Nanobody mutations against a bacterial cytidine deaminase

The surface this nanobody covers on its target, a bacterial cytidine deaminase, consists mainly of strands near the end of the chain, bordered by loops and short stretches of helix. It mixes hydrophobic side chains with polar and charged ones.

Target sequence: MLEAARAALENAYSPYSSIRVAAAVLTGSGQIYAGCNIENSSYSLTICAERSCLFHALVHGEREFKAMAIITDSEQVTSPCGACRQVLAEFAPQMPIIFANPQGERLFSVDQLLPAQFTLQK

Starting nanobody: QVQLQESGGGLVQAGGSLRLSCAGSGRTSGISIMAWFRQAPGKEREFVSSIFISDDVTVYRDSVKGRFTIARDNAANAVYLQMNSLKPEDTAVYYCAAAVKYEPENYWGQGTQVTVSS

Folding the sequences together gives this model.
Amino acid sequence: MLEAARAALENAYSPYSSIRVAAAVLTGSGQIYAGCNIENSSYSLTICAERSCLFHALVHGEREFKAMAIITDSEQVTSPCGACRQVLAEFAPQMPIIFANPQGERLFSVDQLLPAQFTLQK
Amino acid sequence: QVQLQESGGGLVQAGGSLRLSCAGSGRTSGISIMAWFRQAPGKEREFVSSIFISDDVTVYRDSVKGRFTIARDNAANAVYLQMNSLKPEDTAVYYCAAAVKYEPENYWGQGTQVTVSS
């Protein structure tokens, strides 16, 4: 999982921030899917590594997620952004996240990062 | 409100084994993940292994997969790390950690030293 995220880091597209982020998710079927940040000159269209990773797995029909590794080359990035927290919580609210930056590795759970998640009661 | 205490560290020759234990006490009902981290002298703290409390799903750092096994005792709120085929690069202080639902900060033990001699 960490190795897959590290490999995907090479493919990050970050000409505007120079910050590379990659992620890899281990699914319930035992598969690993990776993603990386893909920046856009219209910044609101940027796709973060966590979302590209999760969407990669979802397109292959995966719906159970066991863990995610996130790797960045930036010391200033210490946790997932708020938009990514909400997207991850939609599908895997209790999933462990291993977050690595140049200062070290950290552990989060998705529900630790996003208390009182927005939901629509069905 | 959660206290964590590690034990089981020590000196061992390369190729040897150790078993670390972490006992949790206090308000443990909200713990969602128990984990092991390690920090070697002059290096950053790094993830080693974790176990998900609800279903015992385990995750391992790639460099320890197949050599280390994390497991827990549901009745004791304890977790242990079986370390086999130890290498000198496994030398570190090993920390137990707990993530608690909806709390932004993790809880940490004081650490236990593991030294692997060549």

All structures and outcomes here are computed rather than measured, so real binding may differ. Residues are numbered sequentially along each chain, without an antibody numbering scheme. Each round makes one mutation in the working design, meaning the best design so far, and is judged against it.

1. Q: What happens when the binder's CDR3 mutates from alanine 99 to valine?

A: The mutation is predicted to be advantageous. Ala99 only grazes the target's Gln112, whereas Val99 rests against both Gln112 and Leu107. The two extra methyl groups probably fill space beside that hydrophobic leucine. Elsewhere, binder Ile33 loses its contact with target Leu107, binder Phe47 its packing against target Glu105, and binder Asp62 its hydrogen bond to the backbone of target Glu3. Even so, Val99 enters the working design.

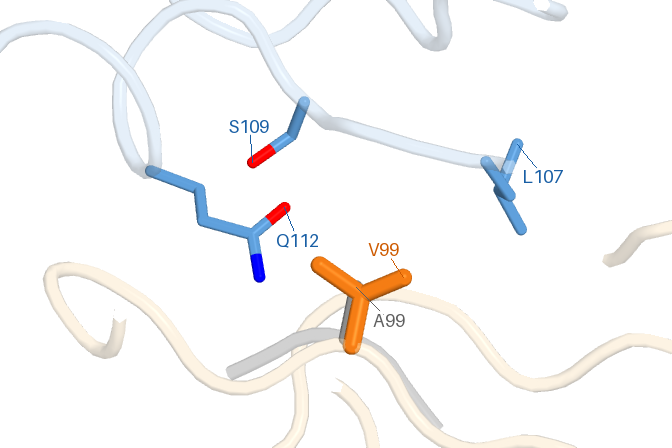
Alanine 99 to valine beside Leu107, Ser109 and Gln112, with the old side chain gray, the new one orange and target residues blue. Each close-up shows one of several predicted models, with close polar atoms joined by dashes; the text goes by what most predictions agree on, which may be fewer bonds.

2. Q: Next door in CDR3, what does valine 100 to threonine do?

A: It is predicted to be damaging. Both side chains merely brush the target's Gln112, but the neighboring binder residue Lys101 loses its contact with target Asp111. Threonine has a hydroxyl in place of one of valine's methyls, and this may shift the loop. Val100 stays.

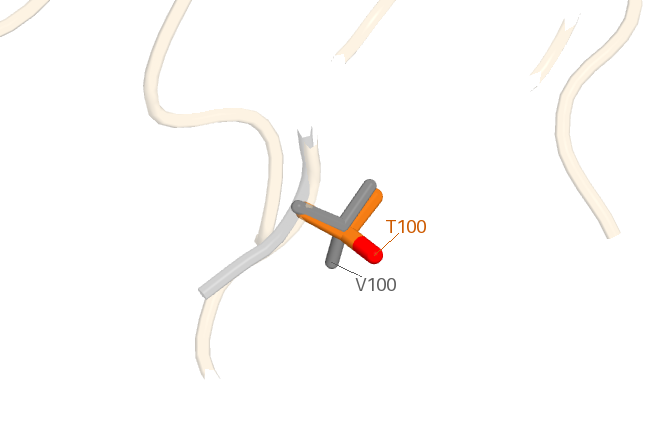
Valine 100 to threonine, with no target residue near enough to be drawn.

3. Q: How does serine 32 to leucine, in CDR1, fare?

A: The prediction is severely damaging. The binder's Ser32 lies in faint contact with the target's Ser109, and with leucine there the complex has no reliable modelled arrangement. A larger, hydrophobic side chain may not fit at this spot, though there are no new contacts to confirm that. Ser32 is retained.

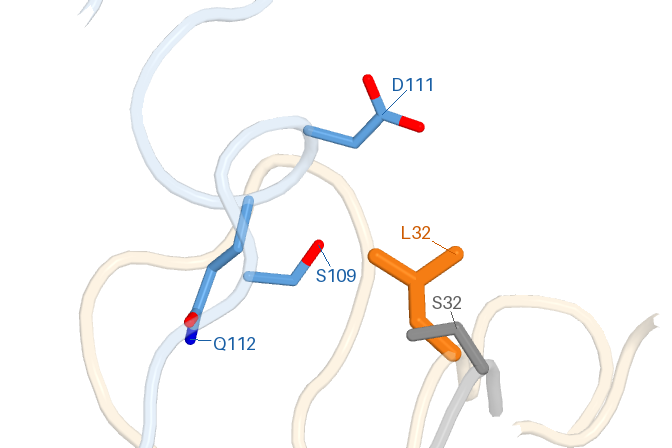
Serine 32 to leucine near target Ser109, Asp111 and Gln112.

4. Q: What follows from asparagine 106 to tyrosine in CDR3?

A: This is predicted to be highly damaging. The binder's Asn106 makes two hydrogen bonds, one to the backbone of target Leu107 and one to target Gln112. With tyrosine, the nanobody cannot be placed with confidence. A long aromatic side chain probably cannot reproduce the bonds of a compact amide, and Asn106 remains.

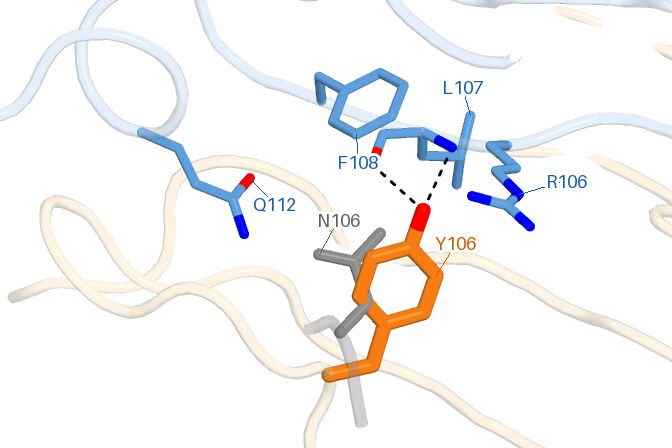
Asparagine 106 to tyrosine beside target Arg106, Leu107, Phe108 and Gln112.

5. Q: In CDR1, what is the effect of isoleucine 33 to serine?

A: The effect is predicted to be severely damaging. The binder's Ile33 lies against the target's Pro96 and Ser109, while the serine variant finds no dependable position on the target. Serine is small and polar, so the likely cause is a loss of nonpolar bulk against the proline ring. Ile33 stays.

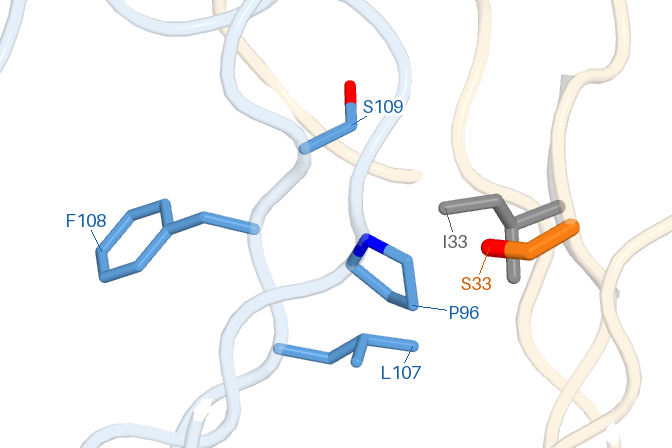
Isoleucine 33 to serine among target Pro96, Leu107, Phe108 and Ser109.

6. Q: And isoleucine 33 to valine?

A: This too is predicted to be severely damaging. Valine keeps the branching and hydrophobic character and is just one carbon smaller, yet the packing on target Pro96 and Ser109 again gives way to an uncertain complex. Together, the two variants suggest that this position needs isoleucine's full reach, and the working design keeps it.

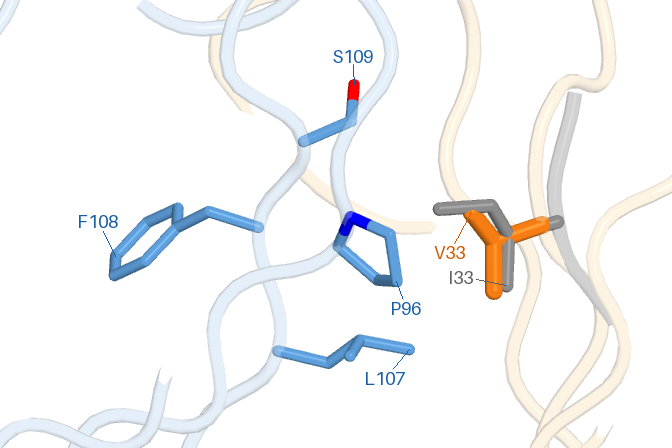
Isoleucine 33 to valine among target Pro96, Leu107, Phe108 and Ser109.

7. Q: Back in CDR3, what comes of asparagine 106 to aspartate?

A: A strongly damaging result is predicted. Aspartate has nearly the same shape as asparagine, but it is negatively charged and its side chain cannot donate a hydrogen bond. No credible placement emerges, which suggests that the bonds to target Leu107 and Gln112 depend on the amide's donor group. The mutation is dropped.

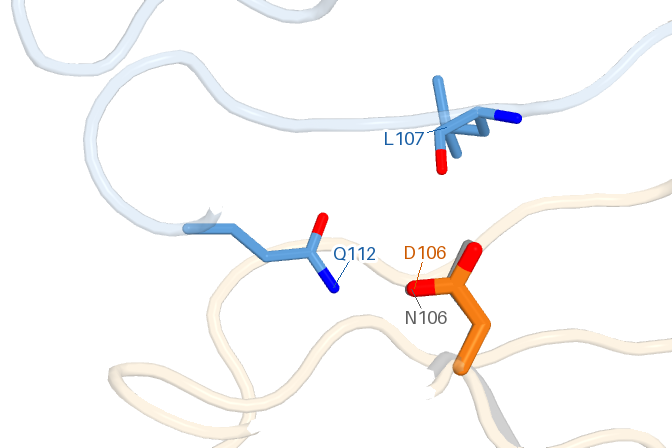
Asparagine 106 to aspartate near target Leu107 and Gln112, with the variant laid onto the earlier design's pose.

8. Q: How does the design respond to glutamate 105 to tyrosine in its CDR3?

A: The mutation is predicted to be very damaging. The binder's Glu105 has only a glancing contact with the target's Gln112, yet tyrosine leaves the position of the nanobody unresolved. So light a contact does not explain so large a loss; the loop's shape or charge may be involved. The glutamate is kept.

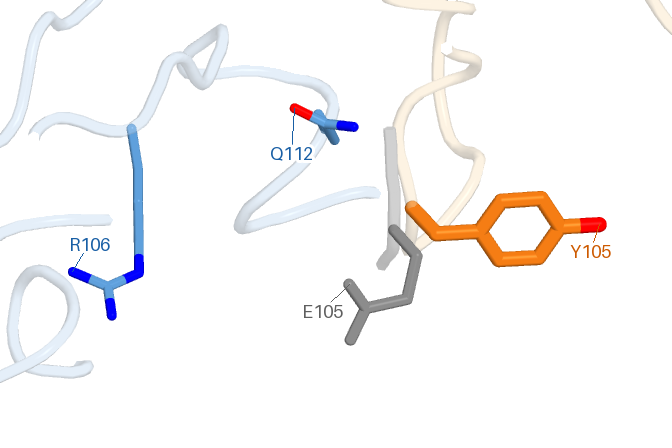
Glutamate 105 to tyrosine in the binder, near target Arg106 and Gln112.

9. Q: Moving to CDR2, what does valine 57 to aspartate bring?

A: It is predicted to be advantageous. In the working design, Val57 has no consistent contact with the target, while Asp57 forms a salt bridge with the target's Lys66. Giving this positive lysine a negative partner is the likely source of the gain. Asp57 is carried forward alongside Val99.

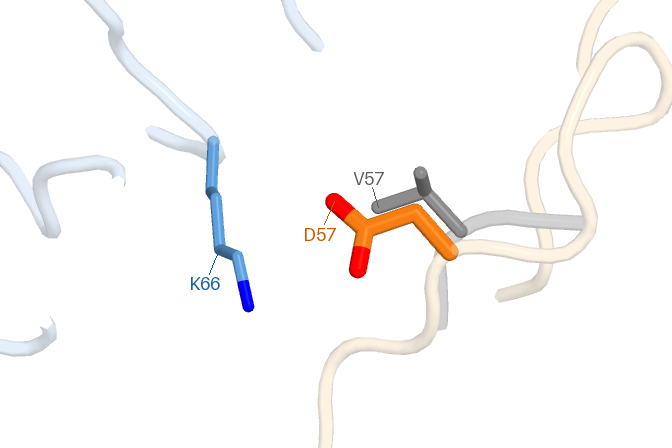
Valine 57 to aspartate beside target Lys66.

10. Q: What about asparagine 106 to leucine in CDR3?

A: Leucine is predicted to be severely damaging. It is roughly asparagine's size, but its side chain cannot hydrogen bond to target Leu107 or Gln112, and no trustworthy complex results. Tyrosine, aspartate and leucine all point to a need for a short, neutral amide here. Asn106 stays.

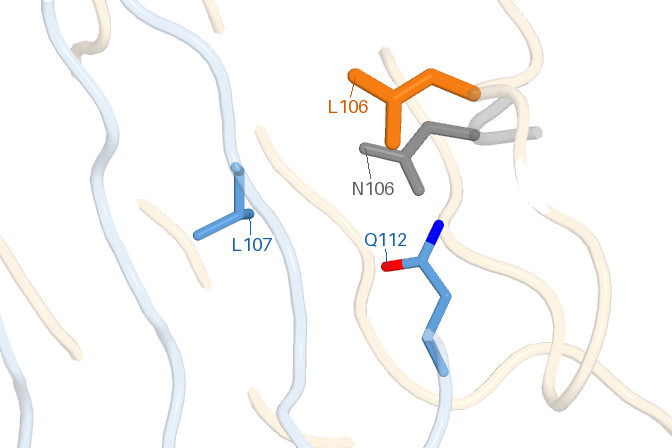
Asparagine 106 to leucine near target Leu107 and Gln112.

11. Q: What happens with phenylalanine 52 to isoleucine in CDR2?

A: The prediction is advantageous. Phe52 leans on the target's Gln94, whereas Ile52 sits against Pro96, a natural partner for an aliphatic side chain. Binder Ser54 also gains a hydrogen bond to target Gln94, and binder Ile33 recovers its contact with target Ser109. Removing the bulky ring may let the loop settle and open Gln94 to a polar partner. Ile52 joins the working design.

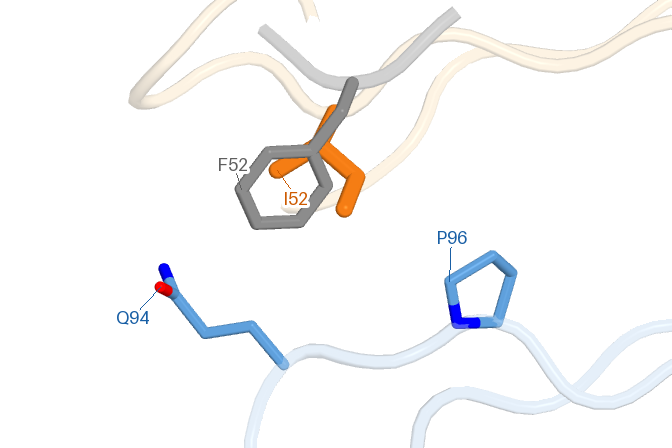
Phenylalanine 52 to isoleucine beside target Gln94 and Pro96.

12. Q: Further along CDR2, how does valine 59 to aspartate fare?

A: It is predicted to be highly damaging. Val59 nestles against the target's Ala67, but Asp59 only skims Met1, Leu26, Ala67 and Ile98. Those target residues are all nonpolar, so the charge probably loses contact with water without finding a partner. Binder Asp57 gains some packing against target Lys66, which does not compensate. Val59 is retained.

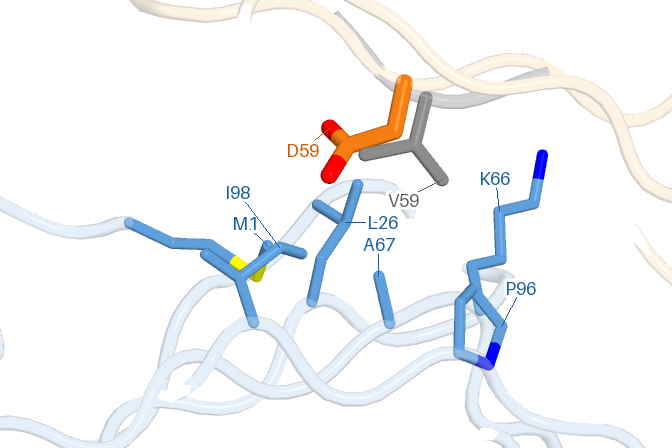
Valine 59 to aspartate among target Met1, Leu26, Lys66, Ala67, Pro96 and Ile98.

13. Q: What is the effect of aspartate 55 to asparagine, also in CDR2?

A: The mutation is predicted to be tolerated, with essentially no change. Neither side chain holds a lasting contact with the target, so the charge at this position seems to matter little. The working design keeps Asp55.

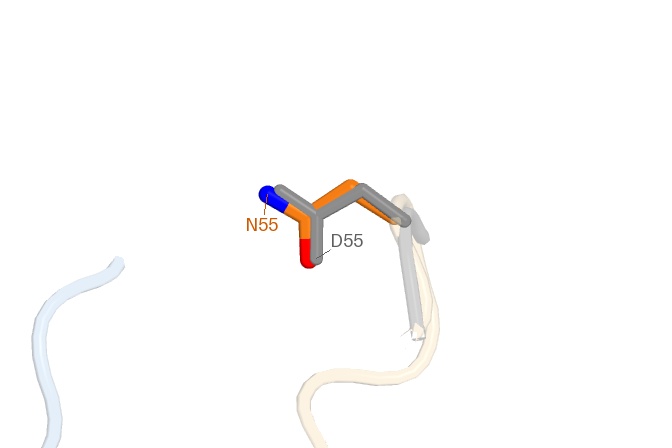
Aspartate 55 to asparagine, with no target residue within drawing range.

14. Q: In CDR3, what does glutamate 103 to histidine do?

A: A neutral result is predicted. Both Glu103 and His103 hydrogen bond to the target's Gln112 through the binder's backbone, which plausibly explains why such different side chains fare alike. Glu103 stays.

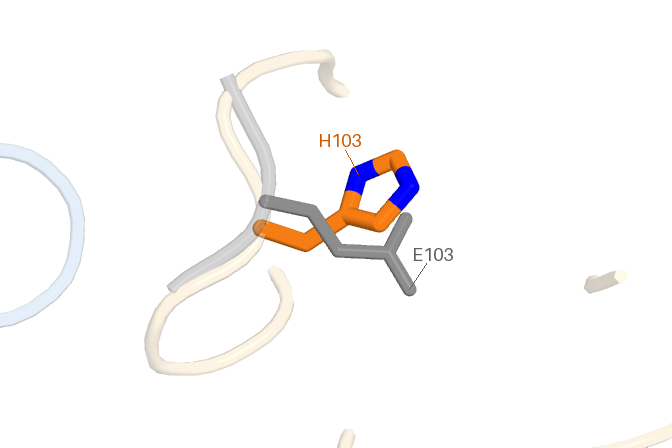
Glutamate 103 to histidine, with no target residue close enough to appear.

15. Q: What follows from serine 50 to threonine in CDR2?

A: Threonine is predicted to be tolerated, leaving the design about level. Ser50 grazes the target's Pro96, while Thr50, with its extra methyl, packs against Leu107. Binder Val59 also picks up a contact with target Lys66. These added contacts bring no clear benefit, and Ser50 remains.

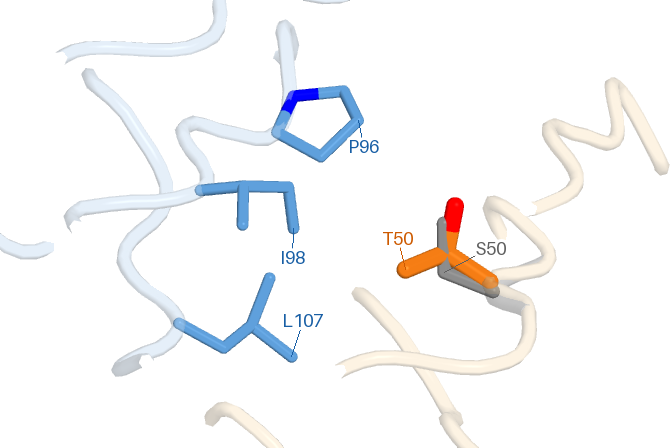
Serine 50 to threonine near target Pro96, Ile98 and Leu107.

16. Q: How does lysine 101 to leucine, in CDR3, turn out?

A: It is predicted to be damaging. Leu101 lies against the target's Asp111 as Lys101 does, but binder Tyr102 loses its own contact with that aspartate, while binder Ile52 gains one with target Gln94. A positive side chain may suit this acidic spot better, although no salt bridge is modelled. Lys101 stays.

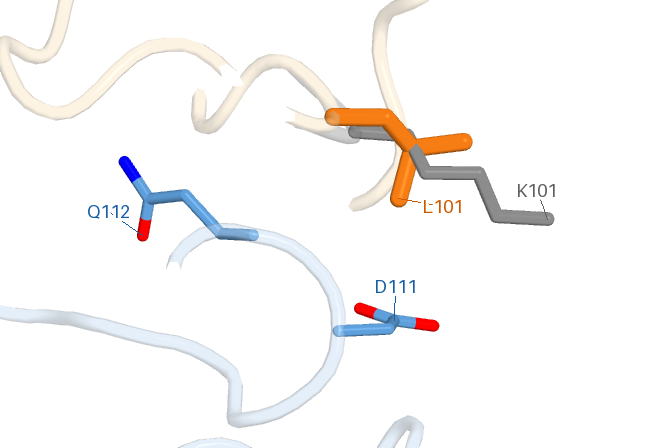
Lysine 101 to leucine beside target Asp111 and Gln112.

The best design overall comes from round 11 and carries alanine 99 to valine, valine 57 to aspartate and phenylalanine 52 to isoleucine. It is predicted to be far better than the starting nanobody, and its modelled interface is moderately confident.

Final nanobody: QVQLQESGGGLVQAGGSLRLSCAGSGRTSGISIMAWFRQAPGKEREFVSSIIISDDDTVYRDSVKGRFTIARDNAANAVYLQMNSLKPEDTAVYYCAAVVKYEPENYWGQGTQVTVSS

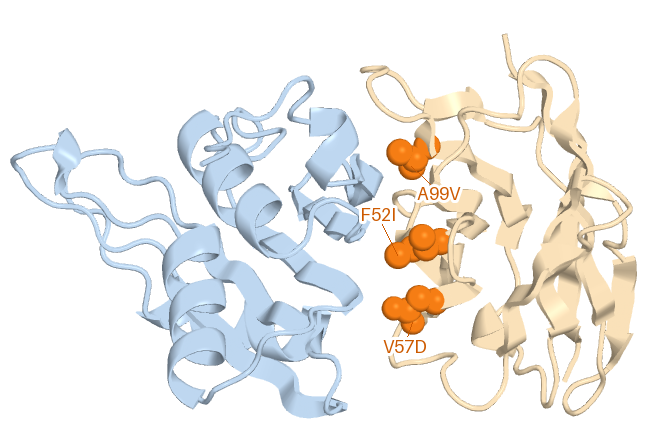
The whole final complex, with the target pale blue, the binder pale orange and the side chains that differ from the start shown as orange spheres.

On this target, the predictions favor aliphatic side chains of the right size over the strands: binder Ile33 and Ile52 on target Pro96, Val99 on Leu107, and Val59 on Ala67. They also favor well-matched polar groups, with the amide of binder Asn106 bonding to the Leu107 backbone and Gln112, Asp57 pairing with Lys66, and Ser54 reaching Gln94. Binder Lys101 and Tyr102 cover target Asp111. The framework, untested here, contributes too: binder Phe37 and Phe47 pack on the strands, while Arg45 and Arg61 hold target Glu105 by a backbone hydrogen bond and a salt bridge.

Binder positions 50, 55 and 103 accept the mutations tried, without gain. The predictions argue against shrinking Ile33, replacing Asn106, putting a negative charge at position 59, or adding bulk at Ser32 or the binder's Glu105. Less strongly, they disfavor threonine at 100 and leucine at 101.